# Recognition of a Xenorhabdus DUF2591 protein by an antibody Fv

A phenylalanine on a loop is the most distinctive residue of this site on the DUF2591 domain-containing protein from Xenorhabdus. Nearby, the target offers an asparagine, a lysine and aliphatic side chains. The binder is an antibody Fv, numbered sequentially along each chain rather than by an antibody scheme. All structures and binding outcomes here are computed predictions, without experimental support.

Target sequence: MKLKTSELTGQALDWAVAKSIGLPAIVTPFGNLIIKGMEDYTPSTDWAQCGQLIDTYLIELNNHVTSENEVEHWATCMDEYIYGSTALEAACRIVVHVKLGDEIEIPDELVEGV

Starting design: VH: QVQLQQSDAELVKPGASVKISCKASGYTFTYSTMHWVKQKPEQGLEWIGYINLDNLKAKYNEKFKGKATLTADKSSSTAYMQLNSLTSEDSAVYFCKMYPTGYWGQGTTLTVSS VL: DIVMTQSQKFMSTSLGNRVSVTCKASQNVDEMLAWFQQKPGQSPKTLIYSADARFSGVPDRFTGSGSGTDFTLTINNVQSEDLAEYFCQQFKSLPITFGGGTKLEIK

Modelled complex:
């Protein structure tokens, strides 16, 4: 399934990050992401895993409190930027964006409605 | 450490129903699938089905459609398998197994006897 | 359904030897194959996932190899605690299917 990088969430985003950085990802017929040599890869929700990406790609994390008291998050890398609902989501999206572009083919098993 | 704790052994009469539980601890229930496996004495393993612990949708081996019903409760981190219309052919040890991790429950022995 | 065949139901060996347990799939399963160990009276334990990746805490003497349809679990320097039954499992296609098992005896 072809999806916009700016809309990636959850395991689809985690998979896209793994693909972007060359990790050996396997997607099961029951909707799980497995990385050989790593039993759990969730950079979109794990600060330690995402911190390695931030450091490697010199990602700038930004936020702003709106007039409606909501927090906006975005990340920048190589003069590109992308929004996310969290700092980690934004950081993971910008890695995918600069490595793979604005659209990516996601295995159907990782998209809702398996 | 991840642990899968199954409910105690059951001794039941033909025609009854039973509900076996599998409680996960030390692991995030999200992004996981819980699988159920049947093992008869001196026989191999049969896959019954799985439940997606994120969206609570289940898929079944065709052999077990109508026999097994899989459910889960996110708040208690517990998956359930109900077996209906029990016969002596349902006497077995039943295991839960979580993906993407490789952890197995300790097994629940079901004995169907008149 | 993908049929998983373990052609040897029993194997005997001595301590310190090397043994190989084979598993054949009726169709291509790529590298989507796992190996489990089940000791008498216990639940299965995962040894190998994705054909050759050892699960956490599994000793180096257990190695997995193969892809496609032919797979091997090799146990080097067999120890007394390796007395068990060994199963392969494919997870390429639903339904998930298991090999019939291979019981390892240690003389």

At the start, target F30 lies among heavy-chain T33, H35, Y50 and Y99 and light-chain F91 and I96. Target K36 forms salt bridges with light-chain E31 and D52. Each trial mutates the current lead, initially this design.

## 1. Light-chain S50E and F91W

In predicted binding, light-chain S50E with F91W is a step backward from the current lead. In CDR-L2, glutamate rests against target K36 as serine did. In CDR-L3, the larger tryptophan keeps target T28 and reaches I26 and I34, but leaves F30. Heavy-chain P100 also loses target N32, and CDR-L2 loses target E39. The added bulk may shift the interface, though neither mutation is tested alone.

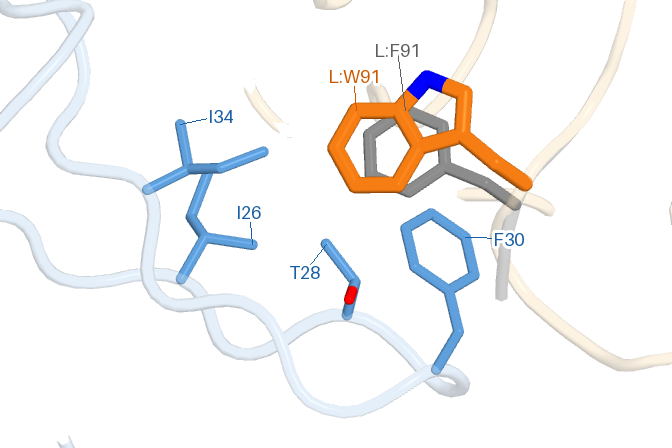
Light-chain F91W, with the old side chain gray, the new one orange, and target I26, T28, F30 and I34 blue. In every panel, a dashed line is a polar contact in that particular model; the discussion ignores those that don't recur across predictions.

## 2. Heavy-chain Y31Q and light-chain F91T

Grafting heavy-chain Y31Q and light-chain F91T onto the current lead loosens its modelled grip. The CDR-H1 tyrosine lies against target G10 and Q11 and makes a backbone hydrogen bond to N32, whereas glutamine only grazes them. Threonine keeps target F30 but gives up T28. Losing either aromatic surface could account for the decline.

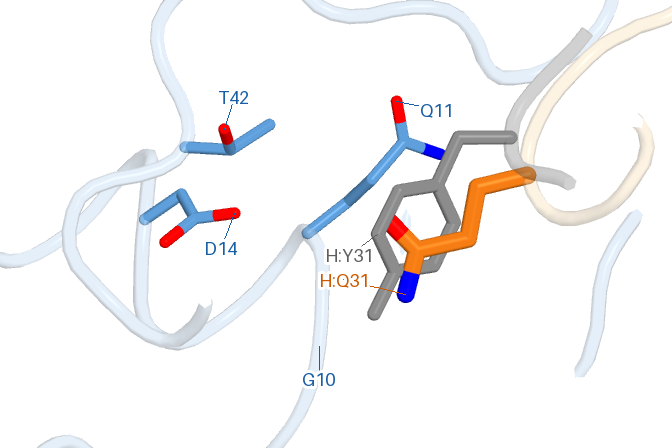
Heavy-chain Y31Q beside target G10, Q11, D14 and T42.

## 3. Heavy-chain S32F and light-chain D52G

Given heavy-chain S32F and light-chain D52G, the variant is expected to fall short of the current lead in binding. In CDR-H1, phenylalanine is as marginal to target N32 as serine was. In CDR-L2, glycine removes the salt bridge to target K36. That seems the likelier cost, and a new contact between light-chain F91 and target I34 does not rescue the pair.

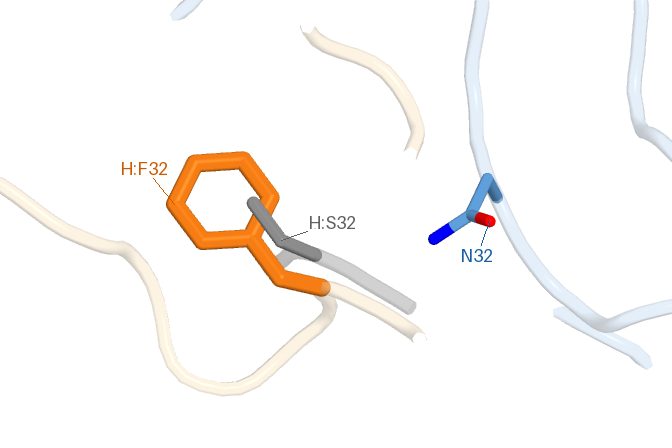
Heavy-chain S32F beside target N32.

## 4. Heavy-chain Y99N and light-chain L94F

Relative to the current lead, heavy-chain Y99N with light-chain L94F strengthens the predicted association. In CDR-H3, a ring lying against target F30 gives way to an amide that hydrogen-bonds to target N32. In CDR-L3, leucine's contact with target P29 is exchanged for a glancing approach to F30.

Heavy-chain W47 and P100 now meet target F30, and light-chain F91 reaches target I34. Heavy-chain Y31 loses its backbone bond to target N32, and light-chain F55 and S56 release target E39. The smaller asparagine may let its neighbors close around the target's ring, but the credit cannot be divided. Both mutations are carried forward.

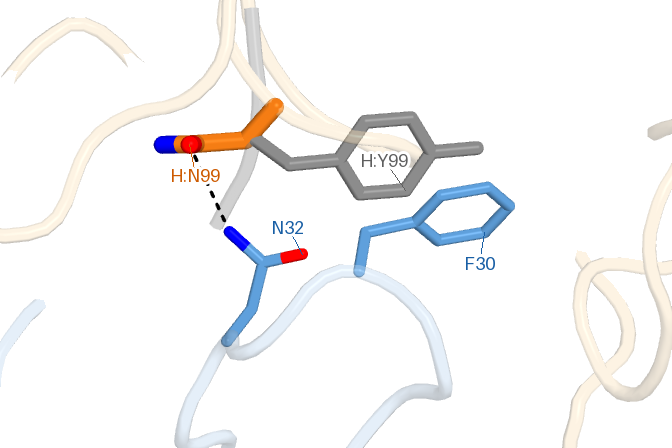
Heavy-chain Y99N beside target F30 and N32.

## 5. Heavy-chain N99H

The predicted binding outcome for heavy-chain N99H, compared with the current lead, is a loss. Histidine still hydrogen-bonds to target N32, so the contacts do not explain the result. Perhaps this position suits a compact amide better than a ring.

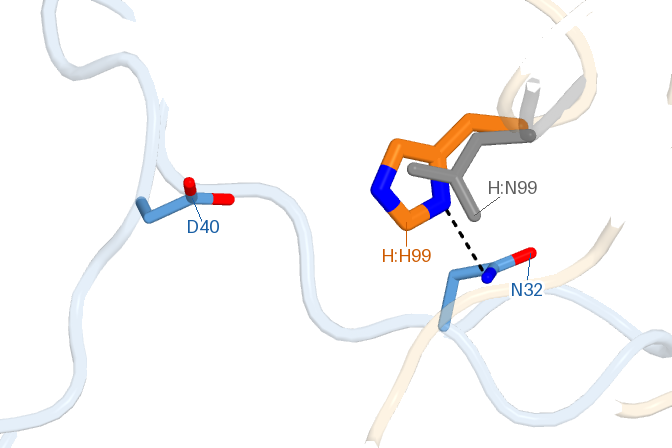
Heavy-chain N99H with target N32 and D40.

## 6. Heavy-chain Y50V

In computed binding, heavy-chain Y50V is neither a gain nor a loss relative to the current lead. Valine preserves this CDR-H2 contact with target F30, suggesting that a smaller nonpolar group suffices. Heavy-chain N52 and K59 pick up target V114, and heavy-chain Y27 meets target D40, which may compensate for the missing ring. The current lead keeps its tyrosine.

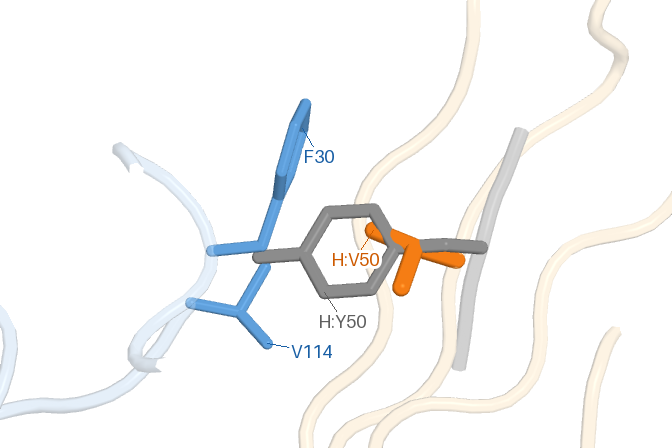
Heavy-chain Y50V with target F30 and V114.

## 7. Light-chain S56A

Introducing light-chain S56A leaves the current lead's predicted grip unchanged. This CDR-L2 serine lost its backbone bond to target E39 in trial 4 and now only skims that residue, as does alanine. The hydroxyl appears dispensable, and the mutation is not kept.

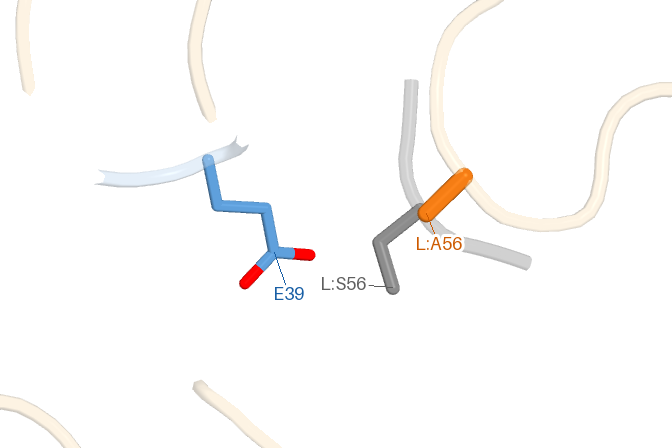
Light-chain S56A near target E39.

## 8. Light-chain D52Y

With light-chain D52Y, the variant is expected to fall far short of the current lead in binding. Tyrosine lies against target K36 and hydrogen-bonds to it, but the salt bridge is gone. So is the backbone bond from light-chain S50 to that lysine, although light-chain F55 regains target E39. A bulky neutral group seems a poor substitute for a short carboxylate beside this positive charge.

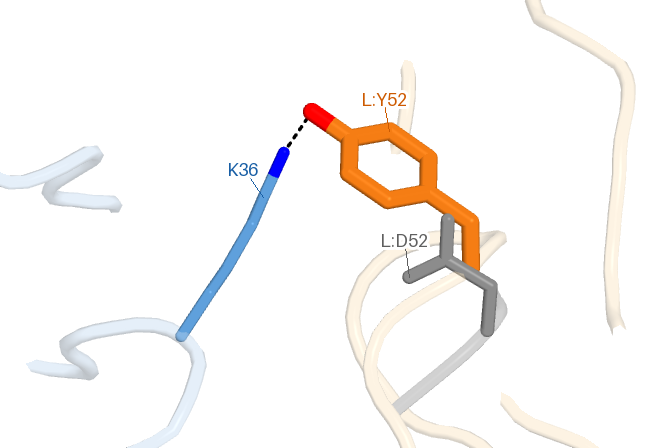
Light-chain D52Y beside target K36.

## 9. Heavy-chain Y103R

Relative to the current lead, heavy-chain Y103R does not alter the modelled association. The CDR-H3 tyrosine hydrogen-bonds to target E39, while arginine finds no lasting partner despite its complementary charge. The bond apparently adds little, as is common where water competes for polar groups. Tyrosine stays.

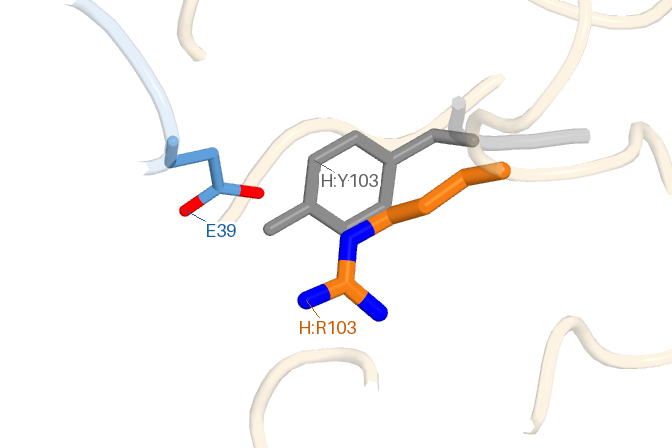
Heavy-chain Y103R near target E39.

## 10. Heavy-chain Y50N and light-chain D52E

Against the current lead, heavy-chain Y50N with light-chain D52E gives a large loss in predicted binding. Asparagine still touches target F30 and glutamate still pairs with target K36, but light-chain S50 loses its backbone bond to the lysine. A polar amide may suit the phenyl ring poorly, or the longer acid may displace the lysine. The trial cannot separate these possibilities.

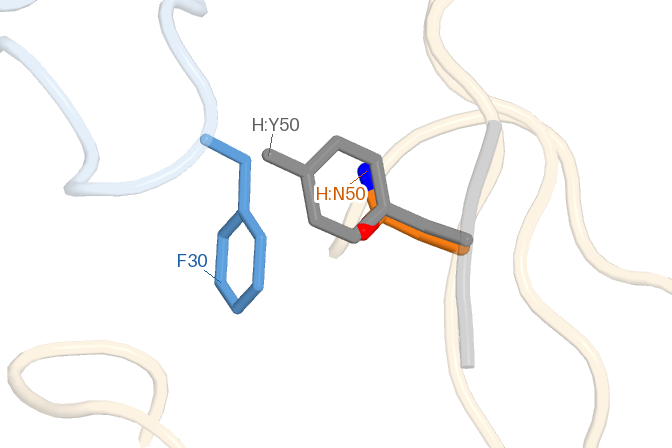
Heavy-chain Y50N beside target F30.

## 11. Light-chain K92Y and F94L

In modelled binding, light-chain K92Y with F94L is a long step backward from the current lead. Tyrosine, like lysine, scarcely reaches target P29. The restored leucine settles against target F30, and heavy-chain Y27 gains packing and a hydrogen bond with target D40. These contacts do not explain the decline, and either CDR-L3 mutation could be responsible.

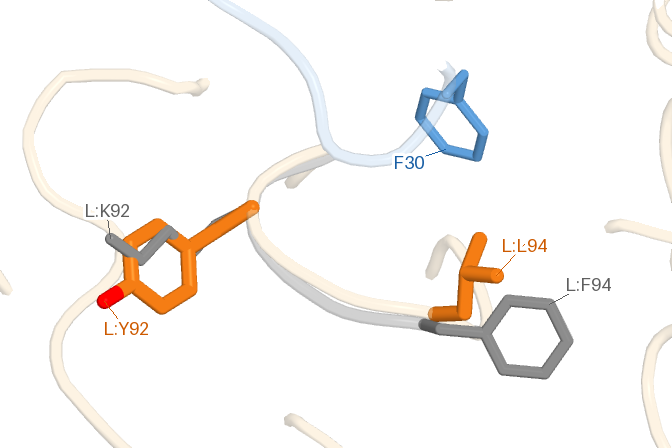
Light-chain F94L and K92Y with target F30.

## 12. Heavy-chain N55Y

Adding heavy-chain N55Y to the current lead leaves its computed grip about the same. The CDR-H2 asparagine brushes target E112 and G113, and tyrosine makes fuller contact with G113. Packing so near the target's chain end, which may be mobile, seems to earn little. The mutation is not retained.

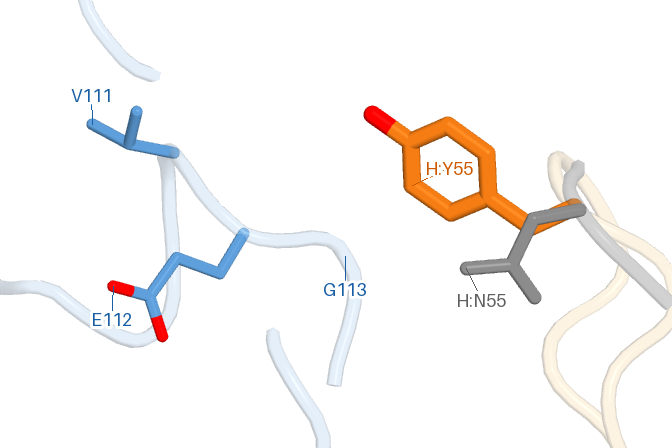
Heavy-chain N55Y near target V111, E112 and G113.

## 13. Heavy-chain T101V

Given heavy-chain T101V, the variant is expected to surpass the current lead in binding. The mutation swaps a hydroxyl for a methyl group in CDR-H3 while preserving the branched shape. Both residues only graze target I34, but neighboring heavy-chain P100 gains contact with target T28. The benefit may therefore come from how the loop sits, or from having one less polar group to strip of water. The mutation is carried forward.

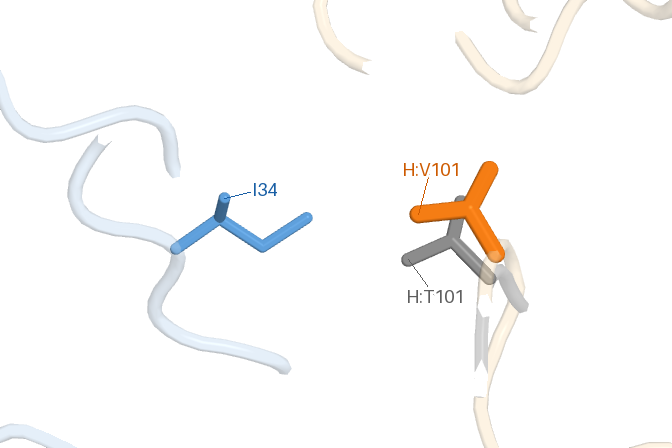
Heavy-chain T101V near target I34.

## 14. Heavy-chain Y31F and P100K

Relative to the current lead, heavy-chain Y31F with P100K greatly weakens the predicted association. Beforehand, the tyrosine covers target G10, Q11 and T42, and the proline fits against target T28, F30 and N32. The variant cannot be placed reliably on the target, so its contacts are unknown. A long, charged lysine in place of rigid proline is the more drastic change, but the missing hydroxyl may also matter.

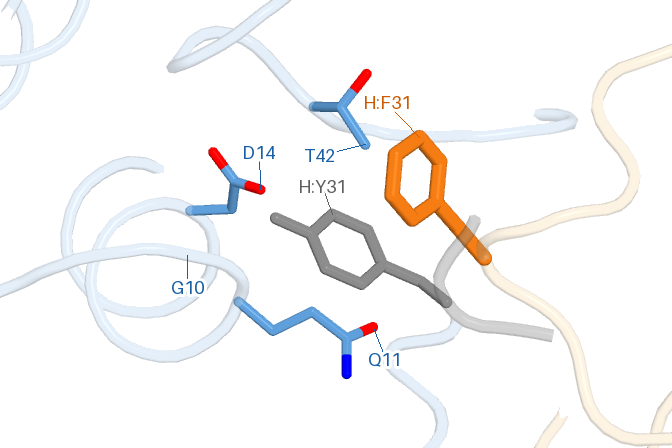
Heavy-chain Y31F, overlaid on the earlier design's pose, with target G10, Q11, D14 and T42.

## 15. Heavy-chain Y31W and light-chain S93T

The computed binding outcome for heavy-chain Y31W with light-chain S93T is a loss against the current lead. Tryptophan keeps target G10 and Q11 but loses T42, while threonine in CDR-L3 remains at the fringe of target P29. Light-chain Y49 gains a hydrogen bond to the backbone of target M38, and light-chain S50 loses its backbone bond to target K36. The larger ring may fit less well, though its effect is not isolated.

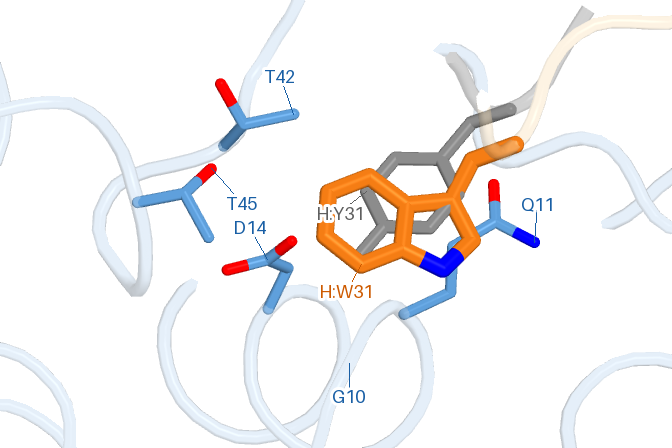
Heavy-chain Y31W with target G10, Q11, D14, T42 and T45.

## 16. Heavy-chain P100I and light-chain S93A

In predicted binding, heavy-chain P100I with light-chain S93A is a major step backward from the current lead. No dependable binding arrangement emerges for the variant. The serine hardly reached target P29, whereas the proline sat against target T28, F30 and N32. Proline's constrained backbone may supply something that a nonpolar side chain alone cannot, although the second mutation leaves this unproven.

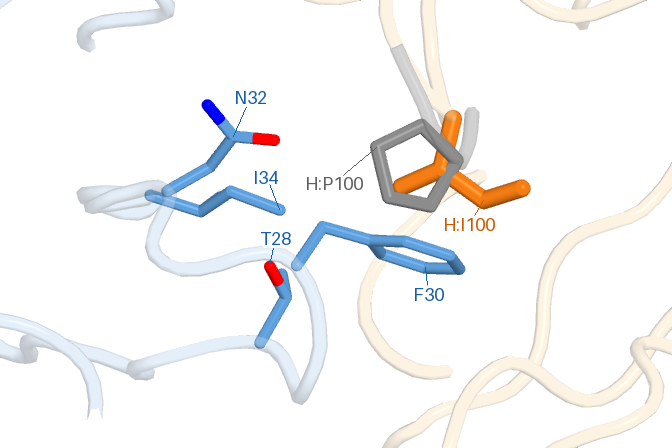
Heavy-chain P100I with target T28, F30, N32 and I34.

## 17. Heavy-chain Y50D and light-chain S50H

Grafting heavy-chain Y50D and light-chain S50H onto the current lead sharply loosens its predicted grip. Aspartate stays against target F30 but forfeits tyrosine's packing and hydrogen bond with target V114. Histidine touches target I26 and K36 and replaces serine's backbone bond to K36 with a side-chain bond.

Light-chain E31 loses its salt bridge to target K36 and heavy-chain Y31 leaves target T42, while light-chain F94 gains target F30. A charge beside the target's ring and crowding around its lysine are both plausible costs.

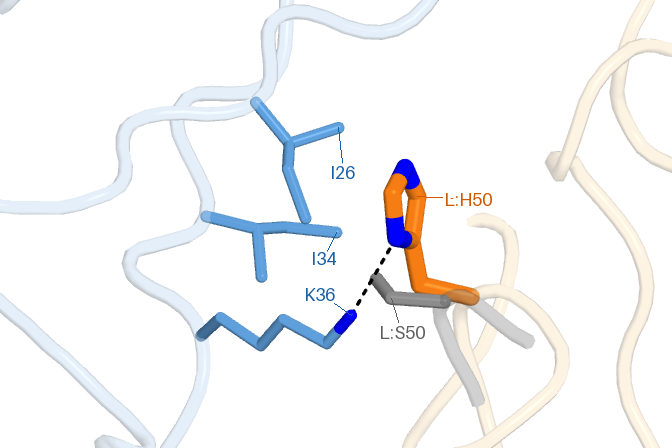
Light-chain S50H with target I26, I34 and K36.

## The resulting design

The best design comes from trial 13 and carries heavy-chain Y99N and T101V with light-chain L94F. It is predicted to bind far better than the starting design, with moderate confidence in the modelled interface.

Final design: VH: QVQLQQSDAELVKPGASVKISCKASGYTFTYSTMHWVKQKPEQGLEWIGYINLDNLKAKYNEKFKGKATLTADKSSSTAYMQLNSLTSEDSAVYFCKMNPVGYWGQGTTLTVSS VL: DIVMTQSQKFMSTSLGNRVSVTCKASQNVDEMLAWFQQKPGQSPKTLIYSADARFSGVPDRFTGSGSGTDFTLTINNVQSEDLAEYFCQQFKSFPITFGGGTKLEIK

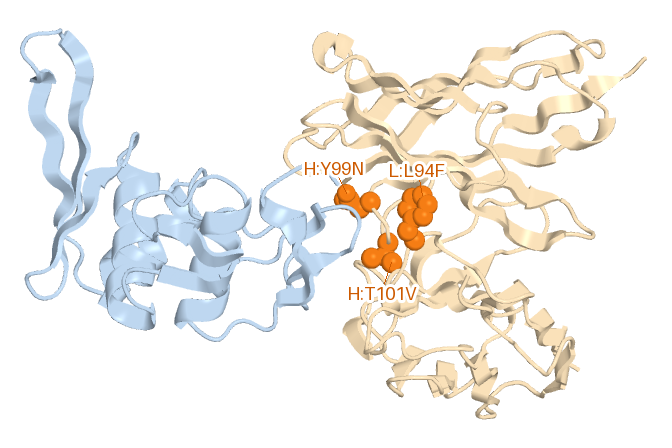
The final complex, with the target pale blue, the binder pale orange, and side chains that differ from the start as orange spheres.

## What the target wants

Around target F30, the predictions favor an uncharged, largely nonpolar enclosure, formed by heavy-chain H35, W47, Y50 and P100 and light-chain I96. Valine is tolerated at heavy-chain position 50, whereas asparagine and aspartate appear in much poorer variants. Keeping heavy-chain P100 and Y31 and light-chain F91 and F94 is also favored. Apart from the valine, this evidence comes from paired mutations.

In CDR-H3, single mutations favor asparagine over histidine at heavy-chain position 99, facing target N32, and valine over threonine at heavy-chain position 101.

Around target K36, the predictions favor the acids of light-chain E31 and D52 together with the small light-chain S50. Every variant that changes the aspartate or the serine fares worse, so bulk and loss of charge are best avoided there. Peripheral contacts with target E39 or G113 appear to offer little, and extra contacts alone do not ensure better predicted binding.